# Shaping a minibinder against a flavin reductase-like protein

The target was a flavin reductase-like domain-containing protein from Actinomycetes. Its binding site spanned helices, strands and loops, mixing hydrophobic patches with many positively charged side chains. Everything said here about binding, from contacts to outcomes, comes from computed structures and not from measurement.

Target sequence: MAPTPTPPSVAMPRTIPPPDDFRRVIGHFASGVTVVSTWRDGRPCGTTVSAVSSLSLDPPMLLVCMNERSATARAISASGHFAVNILREDQAATAERFARKGDDKFAGVPICREPGGLPLLVGALATLECRVVREVVGGTHSVFLAEVDRARARAGSPLAYFRGRLGSLDDALWSPTPQRATAREEDR

The starting minibinder, 89 residues long: SDEELEQVMGLRVALEIADLGVDFDEDTTLEEIQDKKADVEEAIAEKKEKLEEAKEEGDEEMIYYYNRFIEVANEMLEDLDKKEEELNS

Backbone model:
């Protein structure tokens, strides 16, 4: 039997970007902002996450990246389930709340729950209920690959994050038809 | 304009704090709390260095950002200190 040839190695100097520079550069990729939530011992837990990506349409899959030492990440590892709560433009305070506090994040926070469902934040722009199929460690973070069991959305604009800037899409991008649209096509 | 900058910087700080993985719960051990404290302290030290660089460059936006980060990180450190005291008593 013939051995598989070893591909040639590329000897390139490594100029590893410092963390602040990497954060600045990757922040040019605009993202939404979410709270990822699950149950721990019958109590809700969750944290703010922007590292979310769709993965597959058939089956429907997404991924989330979370620091592996996060209490919420450990709860997801144990439960095998999580919800992605895509935040609306008026939920910046919610994003800040779920990024900062330890034990009491959900105190006074309205959640919607159906029997057997995950804790969903009231007022979210969209929610996806997910089942973990694989967890992969990358650097300081775990990547949870998950199938989506339920997905719902409502009207509204997302909370957006771009180059350290908060805003709606209207604030970050020009509207194609600004306020000067006086009549719809039905007027003619 | 100043109010919009504050909201943007608040979210930026929030996302960075969440990325550190320093949240905790009832099951977080003393050793884990101590590791999380070390992570926050290291982040504060880094931002203090960057704050001085921003001051030298006159970068007012970054000066605001680094000060806000340090403020929020110190609040988180206070919460971690309280949890550590609970676990030691």
């Amino acid at each position: 039997m013939a051995p598989t040839p070893t591909p040639p190695s590329v000897a390139m100097p490594r100029t590893i970007p410092p963390p602040d520079d990497f954060r600045r550069v990757i922040g040019h990729f605009a993202s939404g902002v979410t709270v990822v939530s699950t149950w721990r011992d019958g109590r809700p837990c969750g944290t703010t996450v922007s590292a979310v990506s769709s993965l597959s349409l058939d089956p429907p899959m997404l991924l989330v990246c979370m620091n592996e030492r996060s209490a919420t990440a450990r709860a997801i590892s144990a439960s095998g389930h999580f919800a992605v709560n895509i935040l609306r433009e008026d939920q910046a305070a919610t994003a800040e709340r779920f990024a900062r506090k330890g034990d009491d994040k959900f105190a006074g926070v309205p959640i919607c729950r159906e029997p057997g469902g995950l804790p969903l934040l009231v007022g979210a722009l969209a929610t996806l209920e997910c089942r973990v199929v694989r967890e992969v460690v990358g650097g300081t973070h775990s990547v949870f690959l998950a199938e989506v069991d339920r997905a719902r959305a409502r009207a509204g604009s997302p909370l957006a994050y771009f180059r350290g800037r908060l805003g709606s899409l209207d604030d970050a991008l020009w509207s194609p038809t600004p306020q000067r649209a006086t009549a719809r096509e039905e007027d003619r | 304009s100043d109010e919009e900058l504050e909201q943007v910087m608040g979210l930026r700080v929030a996302l960075e704090i969440a990325d550190l993985g320093v949240d905790f719960d009832e099951d977080t051990t003393l050793e884990e709390i101590q590791d999380k404290k070390a992570d926050v302290e290291e982040a504060i030290a880094e931002k203090k260095e960057k704050l001085e660089e921003a001051k030298e460059e006159g970068d007012e936006e970054m000066i605001y950002y680094y000060n806000r980060f340090i403020e929020v990180a110190n609040e988180m450190l206070e919460d971690l200190d309280k949890k550590e005291e609970e676990l030691n008593s």

At each step, a script made one or more swaps in the template, the best design so far. Swaps always refer to the binder.

## The first helix and the following loop

Step 1, V8Y/A14F/L15M/F24K, ranked lower than the start. In helix 1, V8 had rested against target R165 and L166, A14 against target E96, and L15 against target Y161. The loop's F24 had covered target G102 and D103. The variant had no reliable pose, so crowding by the new rings was only a guess.

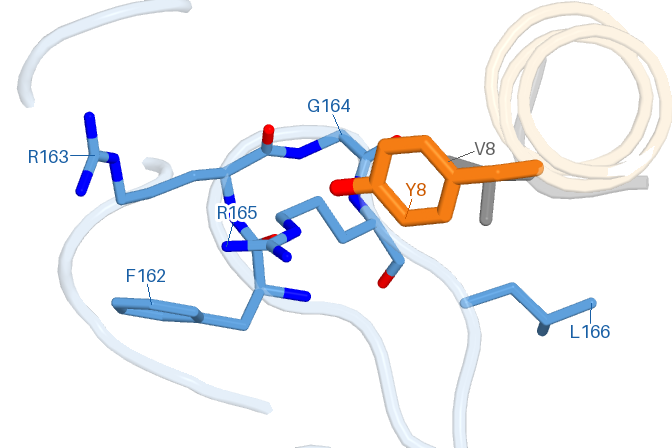
V8Y overlaid on the template's pose near target R165 and L166, with the old side chain gray, the new one orange and target residues blue. The close-ups each come from a single predicted structure, whose polar contacts are dashed; a bond that most other predictions lack is treated as absent in the text.

Step 2, L20M/G21Y/D35E, also underperformed in silico. The backbone of L20 had hydrogen-bonded to target N67, while G21 and D35 only grazed target R69. Tyrosine may have restricted the loop where glycine allowed flexibility, but the model could not place this variant with confidence. The start remained the template.

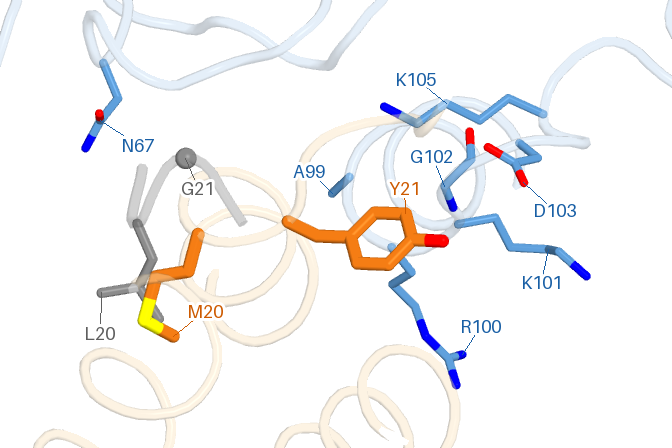
L20M and G21Y overlaid on the template's pose, near target N67, R100 and K101.

In step 3, V8S was predicted to bind more tightly. Valine had offered only packing, whereas serine hydrogen-bonded to the backbone of target L166. A small hydroxyl side chain apparently suited this spot, where a backbone polar group was within reach. The variant became the template.

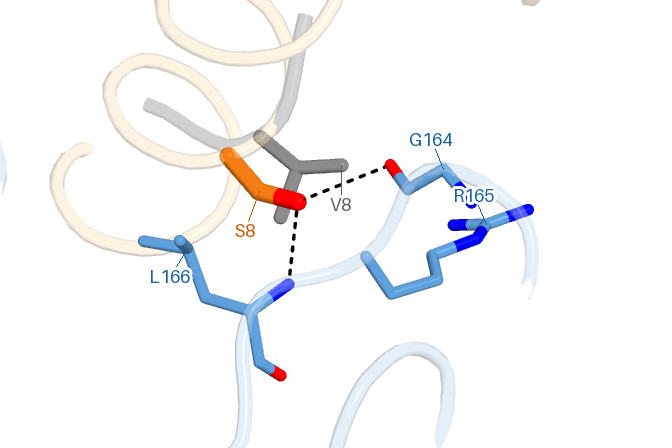
V8S beside target G164, R165 and L166.

Step 4 brought G10N/L20M/F24Y/E46Y, which ranked higher. N10 still only brushed target E96, M20 kept the backbone bond to target N67, and Y24 stayed against target G102. In helix 2, Y46 packed against target D20, where glutamate had made no lasting contact. Removing an acid near that aspartate may have helped, though no swap could take sole credit. All four were carried forward.

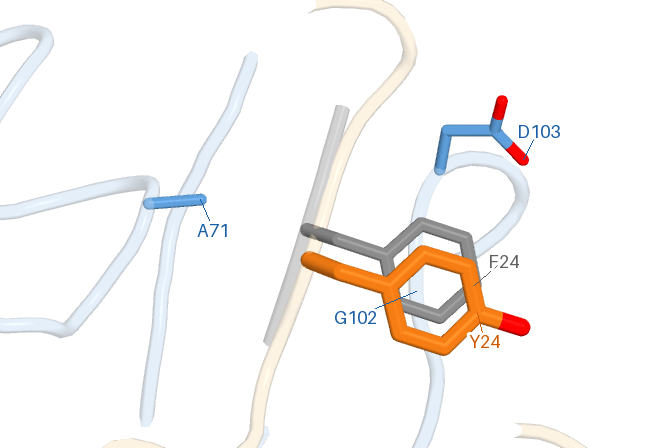
F24Y near target A71, G102 and D103.

## Between the target's R69 and K101 loops

The V22A/D27L/K36F variant of step 5 was more likely to bind, by the model. Unlike valine, A22 settled against target R100 and made a backbone-to-backbone hydrogen bond with target K101. L27 removed a negative charge near target D41. F36 traded lysine's hydrogen bond to the backbone of target R69 for packing on that residue. Closer fit and less repulsion plausibly outweighed the loss of binder D23's bonds to the backbone of target A71 and T72. This became the template.

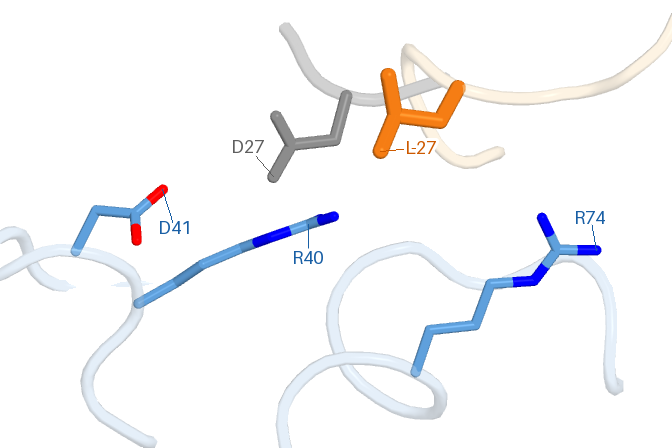
D27L near target R40, D41 and R74.

Step 6, A22H, ranked far lower. Histidine kept a backbone bond to target K101 and added a hydrogen bond to target R69, but no longer lay against target R100. Binder I17 lost R100 too, and binder M20 lost its backbone bond to R69. The larger ring seemed to gain its contact at its neighbors' expense, and alanine stayed.

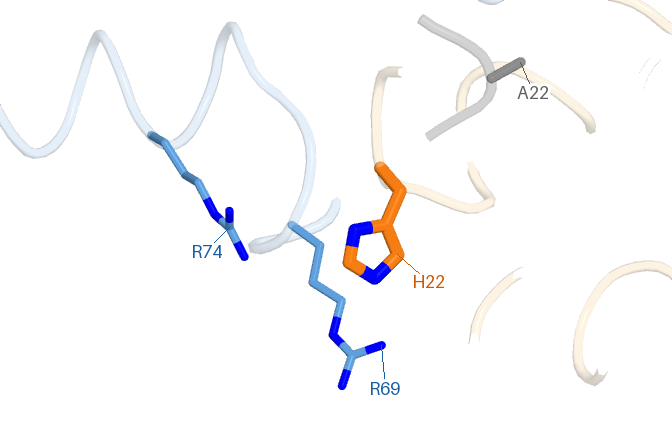
A22H near target R69 and R74, with the old binder overlaid on the new pose.

## The Y161 patch and the outer edges

R12K, in step 7, outperformed the template in silico. Arginine had packed on target G164, and lysine reached target Y161 as well. Further along, binder D23 regained its bonds to the backbone of target A71 and T72. The slimmer side chain may have seated helix 1 better while keeping the charge. K12 entered the template.

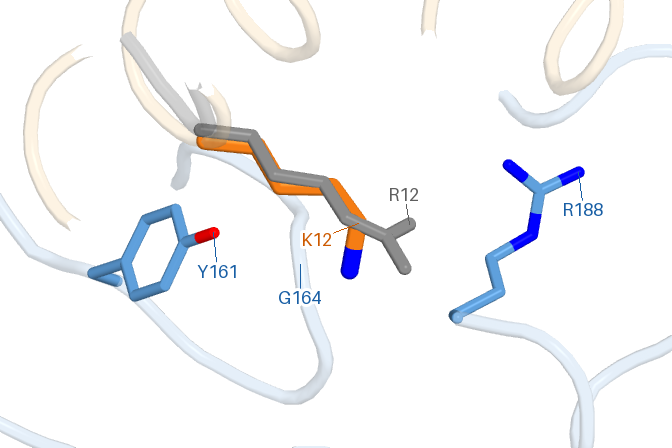
R12K beside target Y161 and G164.

With K12F/E16A/M20G/D23A, step 8 was much less likely to bind, by the model, and gave no dependable pose. E16 had formed a salt bridge with target R23. Binder D23 had hydrogen-bonded to target S70, A71 and T72 and paired with target K105. Alanine could replace neither acid's side-chain bonds, though the ring at 12 or a helix-loosening glycine at 20 could also have contributed.

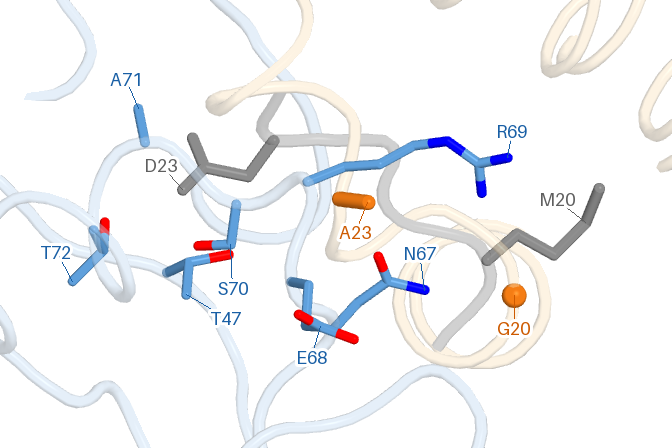
D23A and M20G overlaid on the template's pose, near target N67, S70, A71 and T72.

Step 9, K47A/G58K/E61M, was expected to hurt. K47 in helix 2 had formed a salt bridge with target D20, which alanine gave up, although binder Y46 gained a hydrogen bond there. Positions 58 and 61 had no stable contact before or after. The lost charge pair was a possible cause, but was not tested alone.

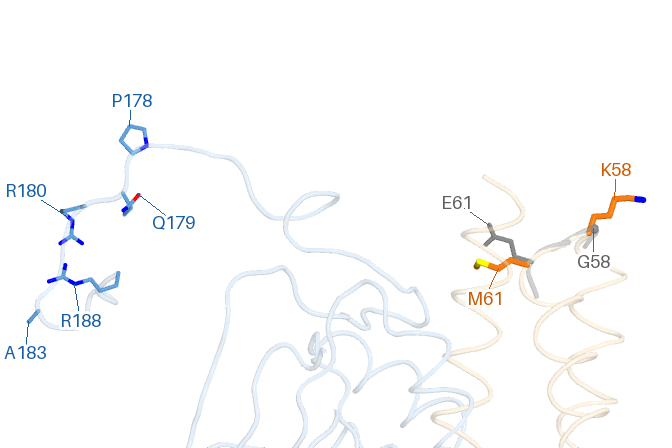
E61M and G58K, shown with target P178, Q179 and R180.

Step 10, S8V/L11M/F36M, underperformed badly in silico. Valine gave up serine's bond to the backbone of target L166, undoing step 3. L11 had nestled among target L159, Y161 and L166, while methionine kept only L166 and turned toward target A92 and A95. M36 still lay against target R69. The changes suggested a less well seated first helix.

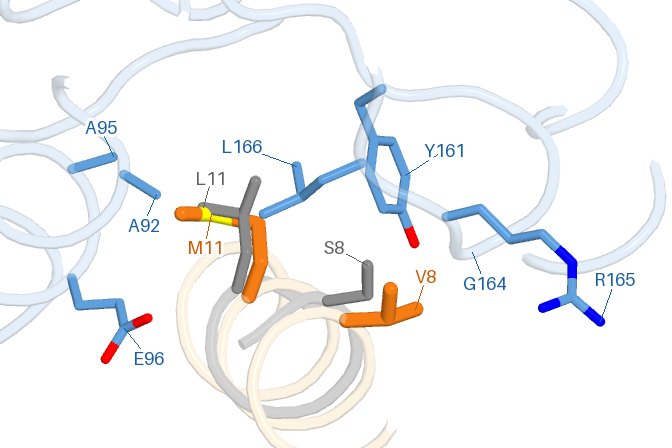
L11M and S8V near target A92, A95, Y161 and L166.

In step 11, E61N in helix 3 was predicted to bind far more weakly. Neither residue made a lasting contact with the target, yet the binder shifted, and its I17 moved from target R100 to K101. Local contacts did not explain the result.

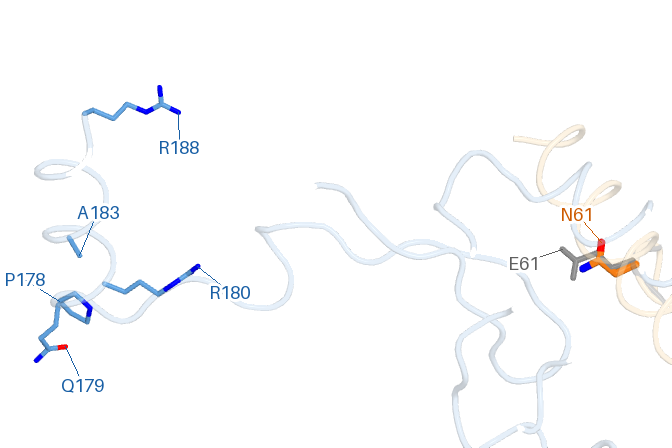
E61N, shown with target P178, Q179 and R180.

K12F on its own, in step 12, ranked far lower. Phenylalanine kept the packing on target Y161 and G164 and added target R23. However, the pose moved, separating binder L11 from Y161 and binder Q7 from target L166. A rigid, uncharged ring apparently fitted less well than the flexible lysine or arginine.

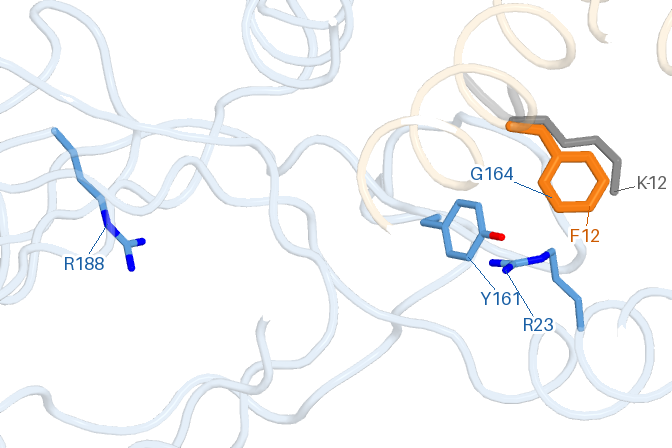
K12F among target R23, Y161 and G164.

## The basic surface around the target's R74

Step 13, E32Y, was expected to hurt greatly. The glutamate in helix 2 had made a salt bridge with target R74, whereas tyrosine only skimmed target R69. Binder D23 also lost its hold on target S70. The charge pair probably helped keep the adjacent loop in position.

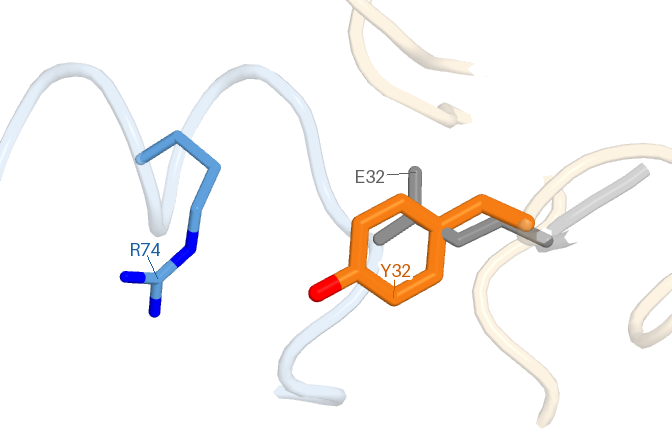
E32Y near target R74.

Step 14 combined E4Q/A18I/D25N/L27F and ranked far below the template, with no trustworthy pose. D25 had formed salt bridges with target R40 and R74, which neutral asparagine could not reproduce. A18 had sat against target A99, perhaps leaving little room for isoleucine. E4 and L27 had made little or no contact.

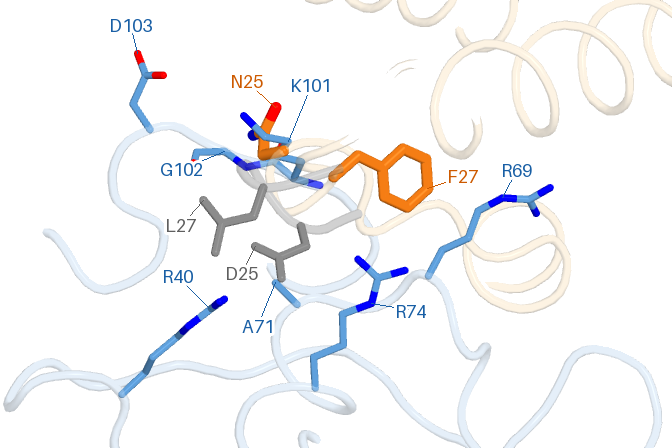
D25N and L27F overlaid on the template's pose, near target R40, R69 and R74.

S8D/L11M/E75N, in step 15, was predicted to bind much more weakly, and its placement was uncertain. It replaced the serine hydroxyl beside target L166 with a charge, altered the leucine on the hydrophobic patch, and removed helix 3's salt bridge to target R100. Any of these could have mattered.

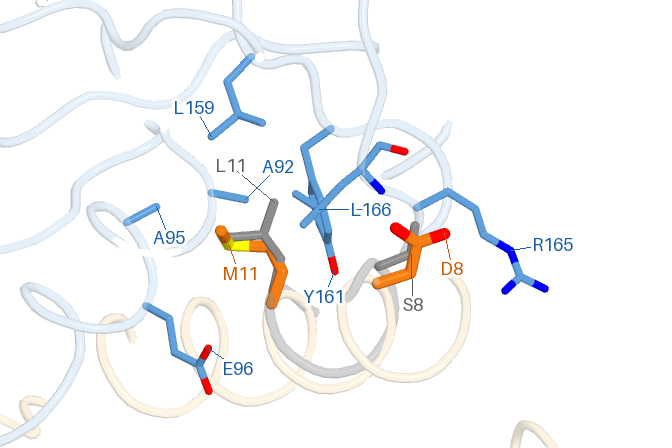
L11M and S8D near target L159, Y161, R165 and L166.

Step 16, L5Y/L11K/D25Y/E60N, fell far down the ranking, again without a credible pose. L5 and E60 had made no persistent contact. The likelier causes were a lysine facing the hydrophobic target L159 and L166, and a tyrosine replacing the acid that paired with target R40 and R74.

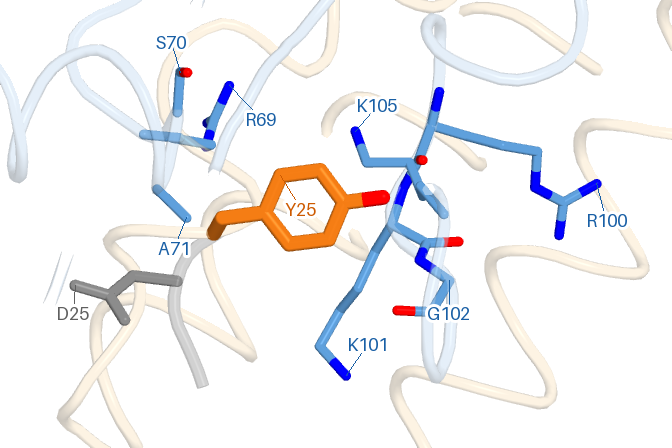
D25Y overlaid on the template's pose, near target R69, S70 and K101.

In step 17, Y24F strongly underperformed in silico. Both rings packed on target K101, but without the hydroxyl the binder shifted. Its L11 left target L159, and its I17 left target R100. No hydrogen bond from that hydroxyl had been seen, so the contacts left the preference for tyrosine unexplained.

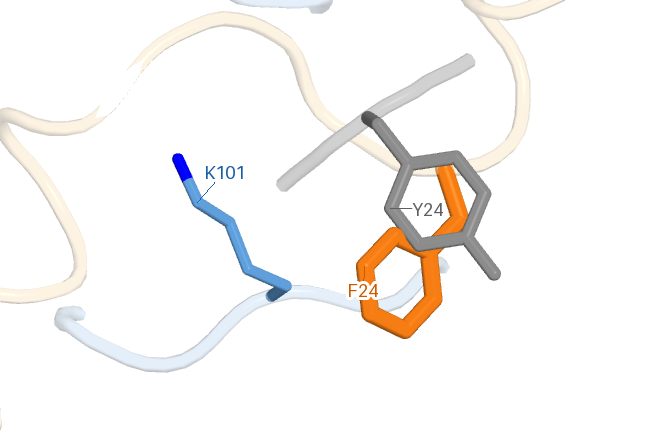
Y24F beside target K101, with the old binder overlaid on the new pose.

## The whole interface

The best design was the template from step 7, carrying V8S/G10N/R12K/L20M/V22A/F24Y/D27L/K36F/E46Y. It ranked far above the start, and its interface was predicted with confidence.

Final sequence: SDEELEQSMNLKVALEIADMGADYDELTTLEEIQDFKADVEEAIAYKKEKLEEAKEEGDEEMIYYYNRFIEVANEMLEDLDKKEEELNS

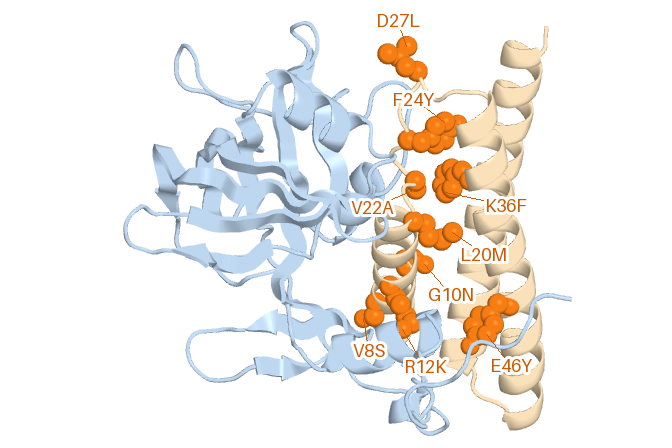
The final complex, with the target pale blue, the binder pale orange and side chains that differ from the start as orange spheres.

Along the binder's first helix, the predictions favored serine at 8 to bond with the backbone of target L166, and lysine at 12 beside target Y161. Leucine at 11 filled the hydrophobic patch, though it was only ever changed alongside other residues. In the loop, they favored a small residue at 22, against target R100, and tyrosine at 24, against target K101.

The best models also answered the target's charges. Binder D23 met target K105 and the S70–T72 backbone and side chains, binder D25 met target R40 and R74, and binder E32 met R74. Binder E16, K47 and E75 paired with target R23, D20 and R100, respectively. Of these, only E32 was tested alone.

The predictions argued against bulky rings at 12 and 22, against stripping acids from the face that met the target's arginines, and against assuming that a position without contacts, such as 61, was free to change.